# Side-chain requirements of a minibinder for archaeal ribosomal protein uL11

The site considered here on archaeal large ribosomal subunit protein uL11 mixes nonpolar side chains with glutamates, lysines and loop backbone. A binder faces the problem of covering hydrophobic surface while compensating the polar groups that it shields from water.

Target sequence: MANKQTISSLVTGGEASSGPPLGPSLGPMGVNIMQVIDAINEKTKEFKGMKIPVTVTVDSDTKKWEIEVGIPSASALLLKEAGIQKGSGTSGTEWVGEVTVDSIAKVANVKLESSYATSLKSVAKQIVGTCGSLGIKIDGKTPKEFTTEMNEGKWDSKFT

Starting minibinder, 63 residues: SMNLSPAEKRRRTRALERMIAMLRARVRELRASGDGQSPATQAEIRETRATMAMDFLRIIMLQ

Predicted complex (target, then binder):
């Protein structure tokens, strides 16, 4: 029986507030807005500086609520790994950062559960594609060069 | 929340890596079980893999 309402929002870890969109969305549901905000900040404080998807589910009958912390975007994860605040302003024409092969593997592992892809290697190729959009190289190689090496099997030991 | 020394970051990273290894072993165990295709077992596999994803994210955040 689904007597539940949900709100999803993208929050910066530890920095959720009662302003829009959370406050105006939560108010009509009859819950204590500040209690929800405090819980979101507690659950996301370890992800400070990261844009974190958060879902609040409110039971319409009991007014009890639960918070689910989602998985950040591949772009957000790659920016963190590269140590940069934002990617290139245009797709792939300027290189603004660099990550390692191990960074690709970590990001792919984070995204694997939420992916329809059947293998870590397939997810990793998607992550490498995102590097291209952001202007990020992998161990000195362009995303195109790195994908070619992946297709040749050179990095299979990293993506199993 | 807390500022961590490089040594503490490495210690926490290694602990997370050990937890990930344990969770991988648990997924393998569940898949090999006699009721590995049951809805209940598949739900536990999904939950275990979701926990692994969060642990990988925690490693990224410690960098």
């Amino acid at each position: 029986m689904a007597n539940k309402q949900t709100i999803s929002s993208l929050v910066t870890g530890g920095e959720a507030s009662s302003g829009p969109p959370l406050g105006p969305s939560l108010g009509p549901m009859g819950v204590n807005i500040m209690q929800v905000i405090d819980a979101i900040n507690e659950k996301t404080k370890e992800f400070k500086g990261m844009k974190i998807p958060v879902t609040v589910t409110v039971d319409s009958d009991t007014k009890k609520w639960e918070i689910e912390v989602g998985i950040p975007s591949a772009s957000a994860l790659l920016l963190k790994e590269a140590g940069i605040q934002k990617g290139s302003g245009t797709s792939g024409t300027e290189w603004v950062g660099e990550v390692t092969v191990d960074s690709i593997a970590k990001v792919a592992n984070v995204k694997l559960e939420s992916s329809y892809a059947t293998s870590l290697k397939s997810v990793a190729k998607q992550i490498v594609g995102t590097c291209g959009s952001l202007g990020i190289k992998i161990d000195g190689k362009t995303p195109k060069e790195f994908t070619t090496e992946m297709n040749e099997g050179k990095w299979d030991s990293k993506f199993t | 929340s807390m500022n961590l020394s490089p040594a503490e970051k490495r210690r926490r990273t290694r602990a997370l890596e050990r937890m990930i290894a344990m969770l991988r072993a648990r997924v393998r165990e569940l898949r090999a079980s006699g009721d590995g295709q049951s809805p209940a077992t598949q739900a536990e596999i999904r939950e275990t893999r979701a926990t692994m994803a969060m642990d990988f994210l925690r490693i990224i955040m410690l960098q």

All structures and binding effects described here were computed, not measured. Each mutant was made from, and compared with, the best design so far, termed the incumbent. Changes were confined to the binder and lay in its second helix unless noted.

## Mutant 1

Ala53 to Met with Met54 to Arg was predicted to be tolerated, without displacing the incumbent. Met53 kept target Val110 and also reached Ile71 and Glu113. However, Arg54 left target Phe47, and binder Arg58 lost its salt bridge to target Glu46, so gains and losses may have cancelled.

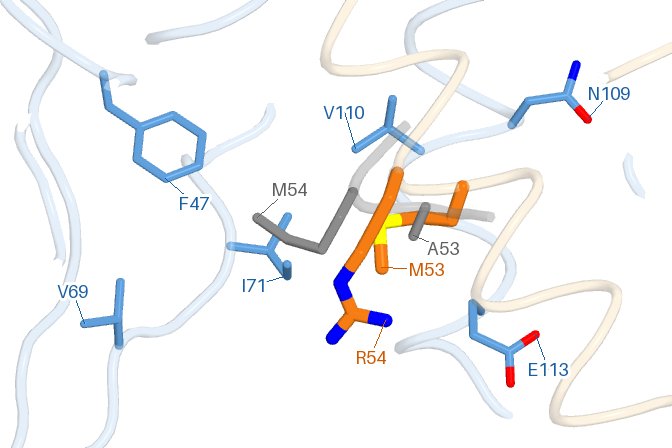
Ala53 to Met and Met54 to Arg near target Phe47, Ile71 and Val110, with old side chains gray, new ones orange and target residues blue. These views use one predicted model apiece and draw its polar contacts as dashes; the text goes by what most predictions agree on, which may be fewer bonds.

## Mutant 2

With Ala53 to Trp and Met54 to Val, predicted affinity was far lower. Val54 retained target Phe47, but Trp53 lay against target Gly70 and Ile71 instead of Val110. The rigid indole may have fitted poorly where flexible methionine had been accommodated, although neither change was tested alone.

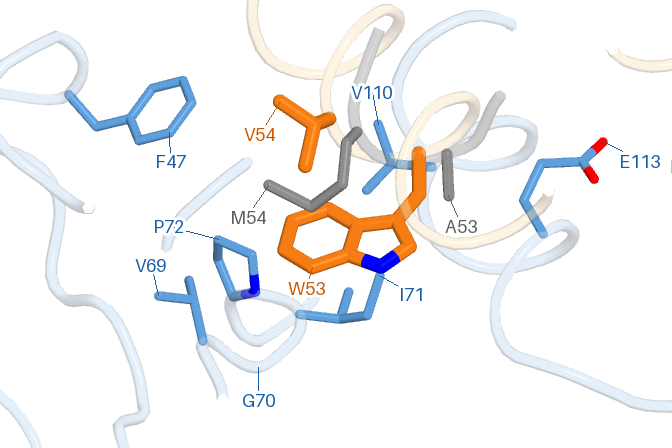
Ala53 to Trp and Met54 to Val near target Phe47, Gly70, Ile71 and Val110.

## Mutant 3

Combining Arg46 to Lys, Ala53 to Leu, Met54 to Arg and Phe56 to Pro was predicted to be severely damaging. No reliable complex emerged. Proline was a plausible cause, since it disrupts helices and replaced a ring that had covered target Asn109 and Val110.

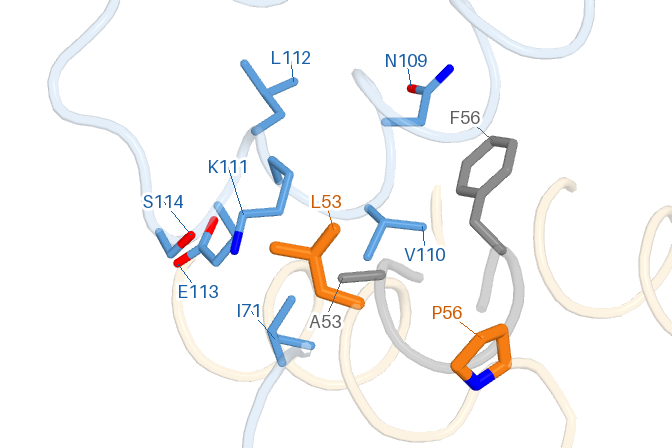
Ala53 to Leu and Phe56 to Pro, overlaid on the incumbent's pose near target Asn109 and Val110.

## Mutant 4

Ala53 to Gln, Leu57 to Asp, Arg58 to Val and Ile60 to Asn together gave much lower predicted affinity, and the binder's placement became uncertain. Leu57 had contacted target Phe47, Pro72 and Val110, while Ile60 had met target Glu81, Lys106 and Val107. Burying polar replacements there was probably costly.

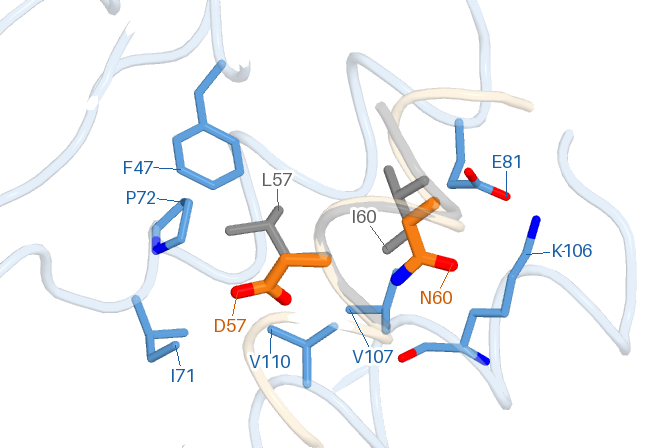
Leu57 to Asp and Ile60 to Asn, overlaid on the incumbent's pose near target Phe47, Pro72 and Val107.

## Mutant 5

Arg46 to Asp plus Met61 to Leu was predicted to be strongly damaging. Asp46 gained a hydrogen bond to target Tyr116, but binder Arg49 no longer rested against target Glu113. Leu61 kept target Phe47 and Met50 while losing Lys80. Either leucine's shorter reach or a new negative charge near that glutamate could have contributed.

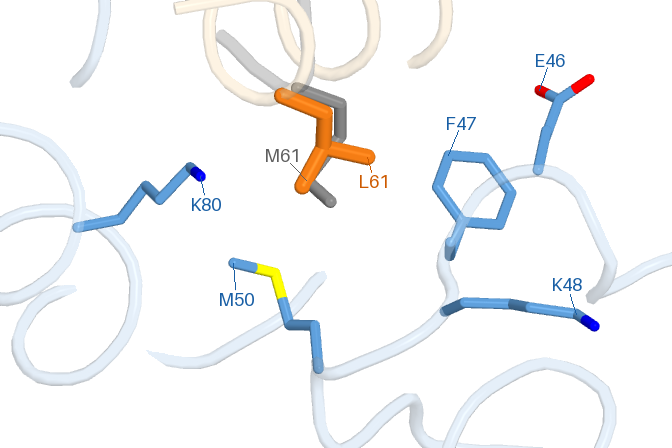
Met61 to Leu beside target Phe47, Met50 and Lys80.

## Mutant 6

For Gln63 to Ser, in the C-terminal loop, predicted affinity was higher, and this mutant became the incumbent. Glutamine had only grazed target Lys80, Glu81 and Lys106, whereas serine hydrogen-bonded to Glu81. A short side chain may have been easier to hold in place.

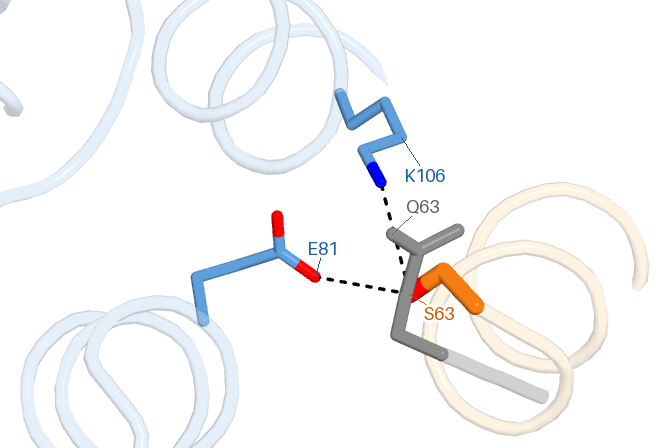
Gln63 to Ser beside target Glu81 and Lys106.

## Mutant 7

Predicted affinity was far lower with N-terminal Ser1 to His, Arg46 to Val, Phe56 to Met and Ile59 to Trp. Of the replaced residues, only Phe56 had made substantial contact, with target Asn109, Val110 and Glu113. Losing its ring or adding bulk at position 59 may have mattered, but no dependable structure was obtained.

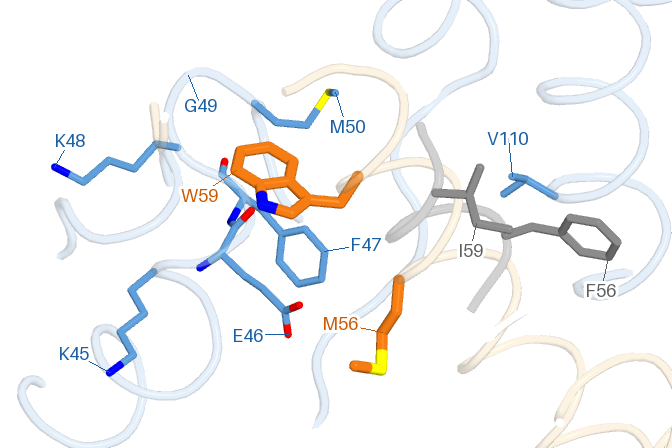
Phe56 to Met and Ile59 to Trp, overlaid on the incumbent's pose with target Glu46, Phe47 and Val110.

## Mutant 8

Arg49 to Leu alone was predicted to be severely damaging, leaving the binding mode unresolved. Arg49 had formed a salt bridge with target Glu113 and hydrogen bonds to the target backbone at Leu112, Ser115 and Ala117. Leucine could supply neither, suggesting that the guanidinium group anchored this end of the interface.

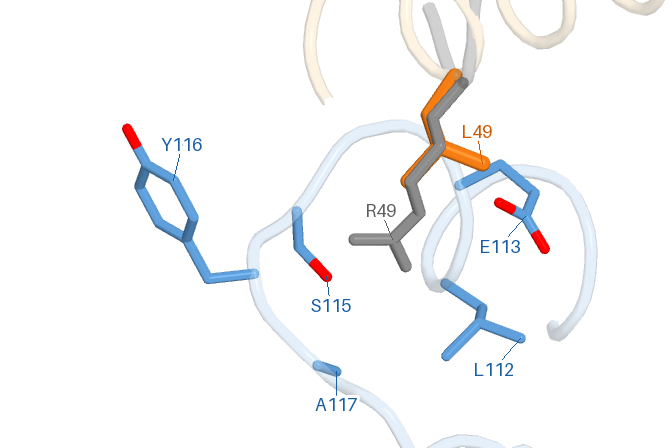
Arg49 to Leu, overlaid on the incumbent's pose near target Leu112, Glu113, Ser115 and Ala117.

## Mutant 9

Phe56 to Trp with Arg58 to Tyr was predicted to be advantageous, and both were carried forward. Trp56 kept target Asn109 and Val110 and exchanged Glu113 for Lys106. Tyr58 stayed against target Phe47 without the former salt bridge to Glu46, while binder Met54 lost that phenylalanine. Added aromatic surface may have outweighed these losses.

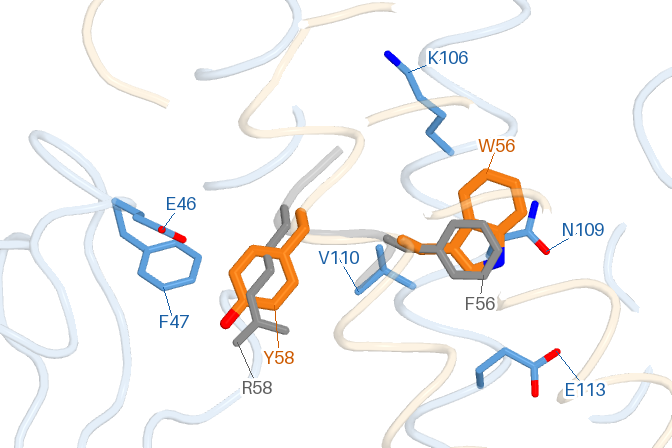
Phe56 to Trp and Arg58 to Tyr near target Phe47, Lys106 and Val110.

## Mutant 10

After Arg49 to Glu, Leu57 to Thr, Tyr58 to Arg and Ile60 to Ser, predicted affinity was much lower. The binder could not be placed reliably. Glu49 would be expected to repel target Glu113, while threonine and serine offered less hydrocarbon to target Phe47, Pro72 and Val107.

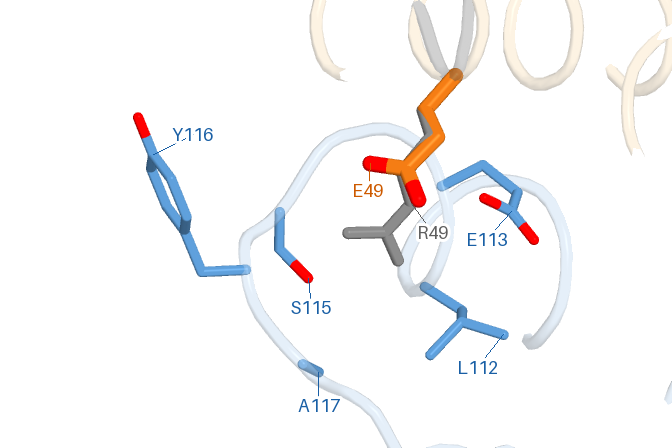
Arg49 to Glu, overlaid on the incumbent's pose near target Leu112, Glu113 and Ser115.

## Mutant 11

Pro6 to Lys, Ala7 to Glu and Ala25 to Arg in the first helix, with terminal Ser63 to Gln, left predicted affinity about unchanged. The incumbent stayed. The first-helix positions made no lasting target contact before or after. Gln63 gave up hydrogen bonds to target Lys80, Glu81 and Lys106; given mutant 6, the contacts did not explain why this cost so little.

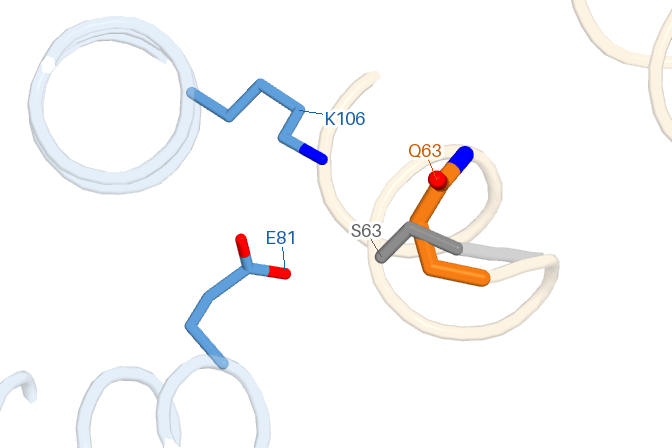
Ser63 to Gln beside target Glu81 and Lys106.

## Mutant 12

Pairing Arg49 to Glu with Ile60 to Tyr was predicted to be strongly damaging. Glu49 lost the backbone hydrogen bonds and the salt bridge to target Glu113. Tyr60 hydrogen-bonded to target Glu81 and the Leu77 backbone but left Val107. Those bonds, and a new salt bridge from binder Arg24 to target Glu113, apparently failed to compensate.

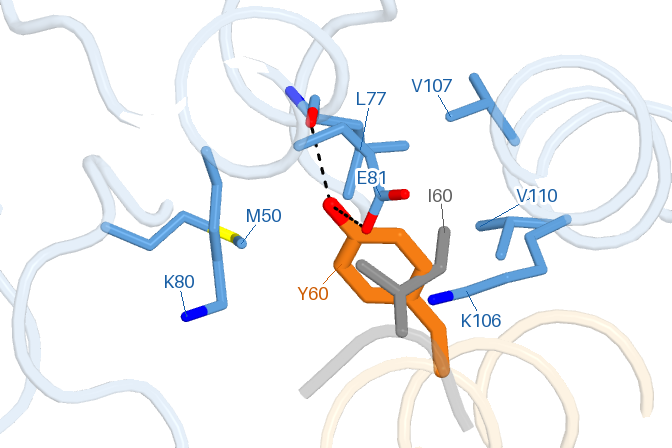
Ile60 to Tyr among target Leu77, Glu81, Lys106 and Val107.

## Mutant 13

Terminal Ser1 to Met, with Arg46 to Val, Arg49 to Lys and Met61 to Arg, gave far lower predicted affinity and no well-defined complex. Lysine preserved the charge of Arg49 but probably not its hydrogen-bond network. The contacts of Arg46 with target Tyr116, and of Met61 with target Phe47 and Met50, may also have suffered.

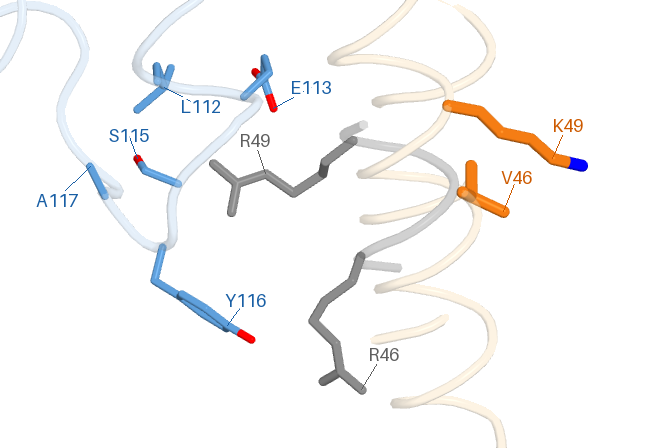
Arg49 to Lys and Arg46 to Val, overlaid on the incumbent's pose near target Glu113 and Tyr116.

## Mutant 14

With Ala50 to Asn, Met52 to Ile, Trp56 to Phe and Leu57 to Val, predicted affinity was higher, and all four entered the incumbent. Val57 added target Leu77 and Val110 to Phe47 and Pro72, while Phe56 relinquished target Lys106. Ile52 kept target Glu113, and Asn50 made only glancing contact.

Elsewhere, binder Arg24 formed a salt bridge with target Glu113, and binder Arg46 hydrogen-bonded to the target backbone at Glu113 and Ser115, although Arg49 lost its bond to target Ala117. The helix may have settled more favorably, but no single change could be credited.

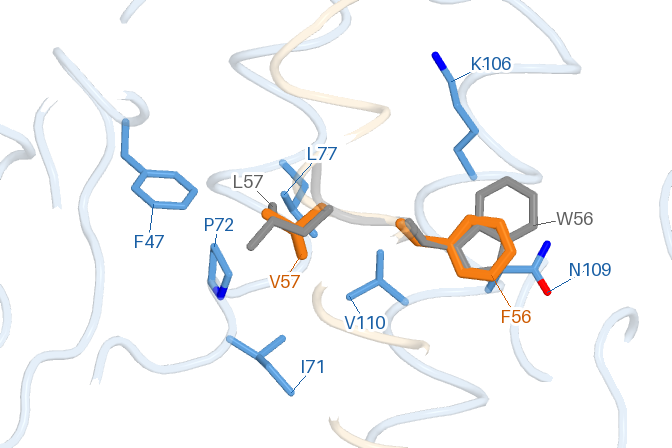
Leu57 to Val and Trp56 to Phe near target Phe47, Pro72, Leu77 and Val110.

## Mutant 15

Ile60 to Gln was predicted to be severely damaging. Isoleucine had nestled among target Leu77, Glu81, Lys106 and Val107. Glutamine hydrogen-bonded to the Leu77 backbone and Glu81 but lost most of that packing, and binder Ser63 lost its own bond to Glu81. Polar contacts seemed a poor substitute for hydrophobic burial here.

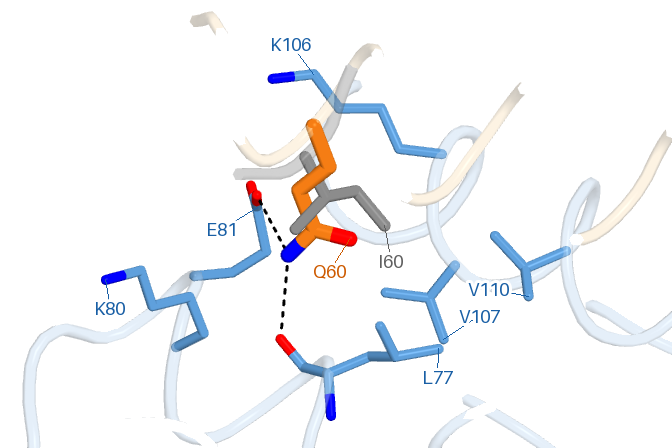
Ile60 to Gln among target Leu77, Glu81, Lys106 and Val107.

## Mutant 16

Val57 to Ala was predicted to be tolerated, and the incumbent kept valine. Alanine retained target Phe47 and Pro72 but lost Leu77 and Val110. New contacts from binder Asn50 to target Ile71, and from binder Met54 to target Phe47, may have compensated.

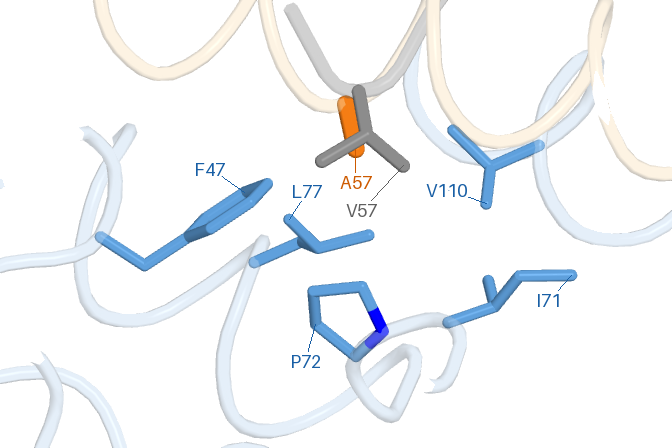
Val57 to Ala near target Phe47, Pro72, Leu77 and Val110.

## The preferred design and its interface

Mutant 14 was the best overall, with a confidently modelled interface and far higher predicted affinity than the start. It carried Ala50 to Asn, Met52 to Ile, Leu57 to Val, Arg58 to Tyr and Gln63 to Ser.

Final sequence: SMNLSPAEKRRRTRALERMIAMLRARVRELRASGDGQSPATQAEIRETRNTIAMDFVYIIMLS

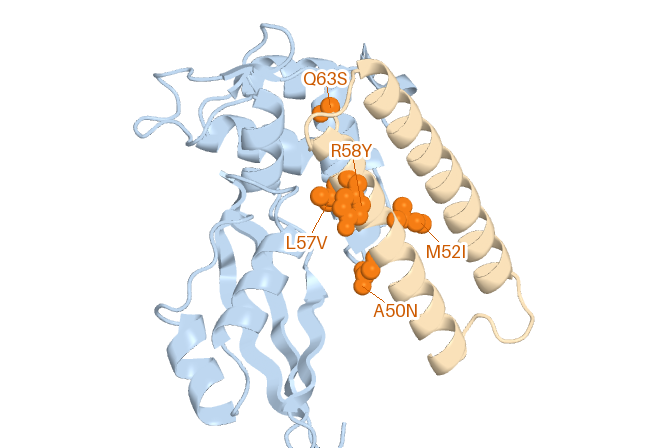
The final complex, with the target pale blue, the binder pale orange and side chains differing from the start as orange spheres.

The predictions most clearly favored two binder residues: Arg49, to engage target Glu113 and the adjacent backbone, and nonpolar Ile60, against target Leu77 and Val107. Between them, they favored a compact aliphatic residue at 57 and, on evidence from combined changes, an aromatic ring at 56 over target Asn109 and Val110. Binder Tyr58 and Met61 covered target Phe47, Arg24 and Arg46 added polar contacts around target Glu113, and Ser63 offered a less consistent benefit at target Glu81.

The predictions disfavored removing Arg49 or making position 60 polar, even when new hydrogen bonds formed. Trp53, Pro56, Asp57 and replacements of Arg46 or Met61 in the binder also warranted caution, although each was assessed only alongside other changes.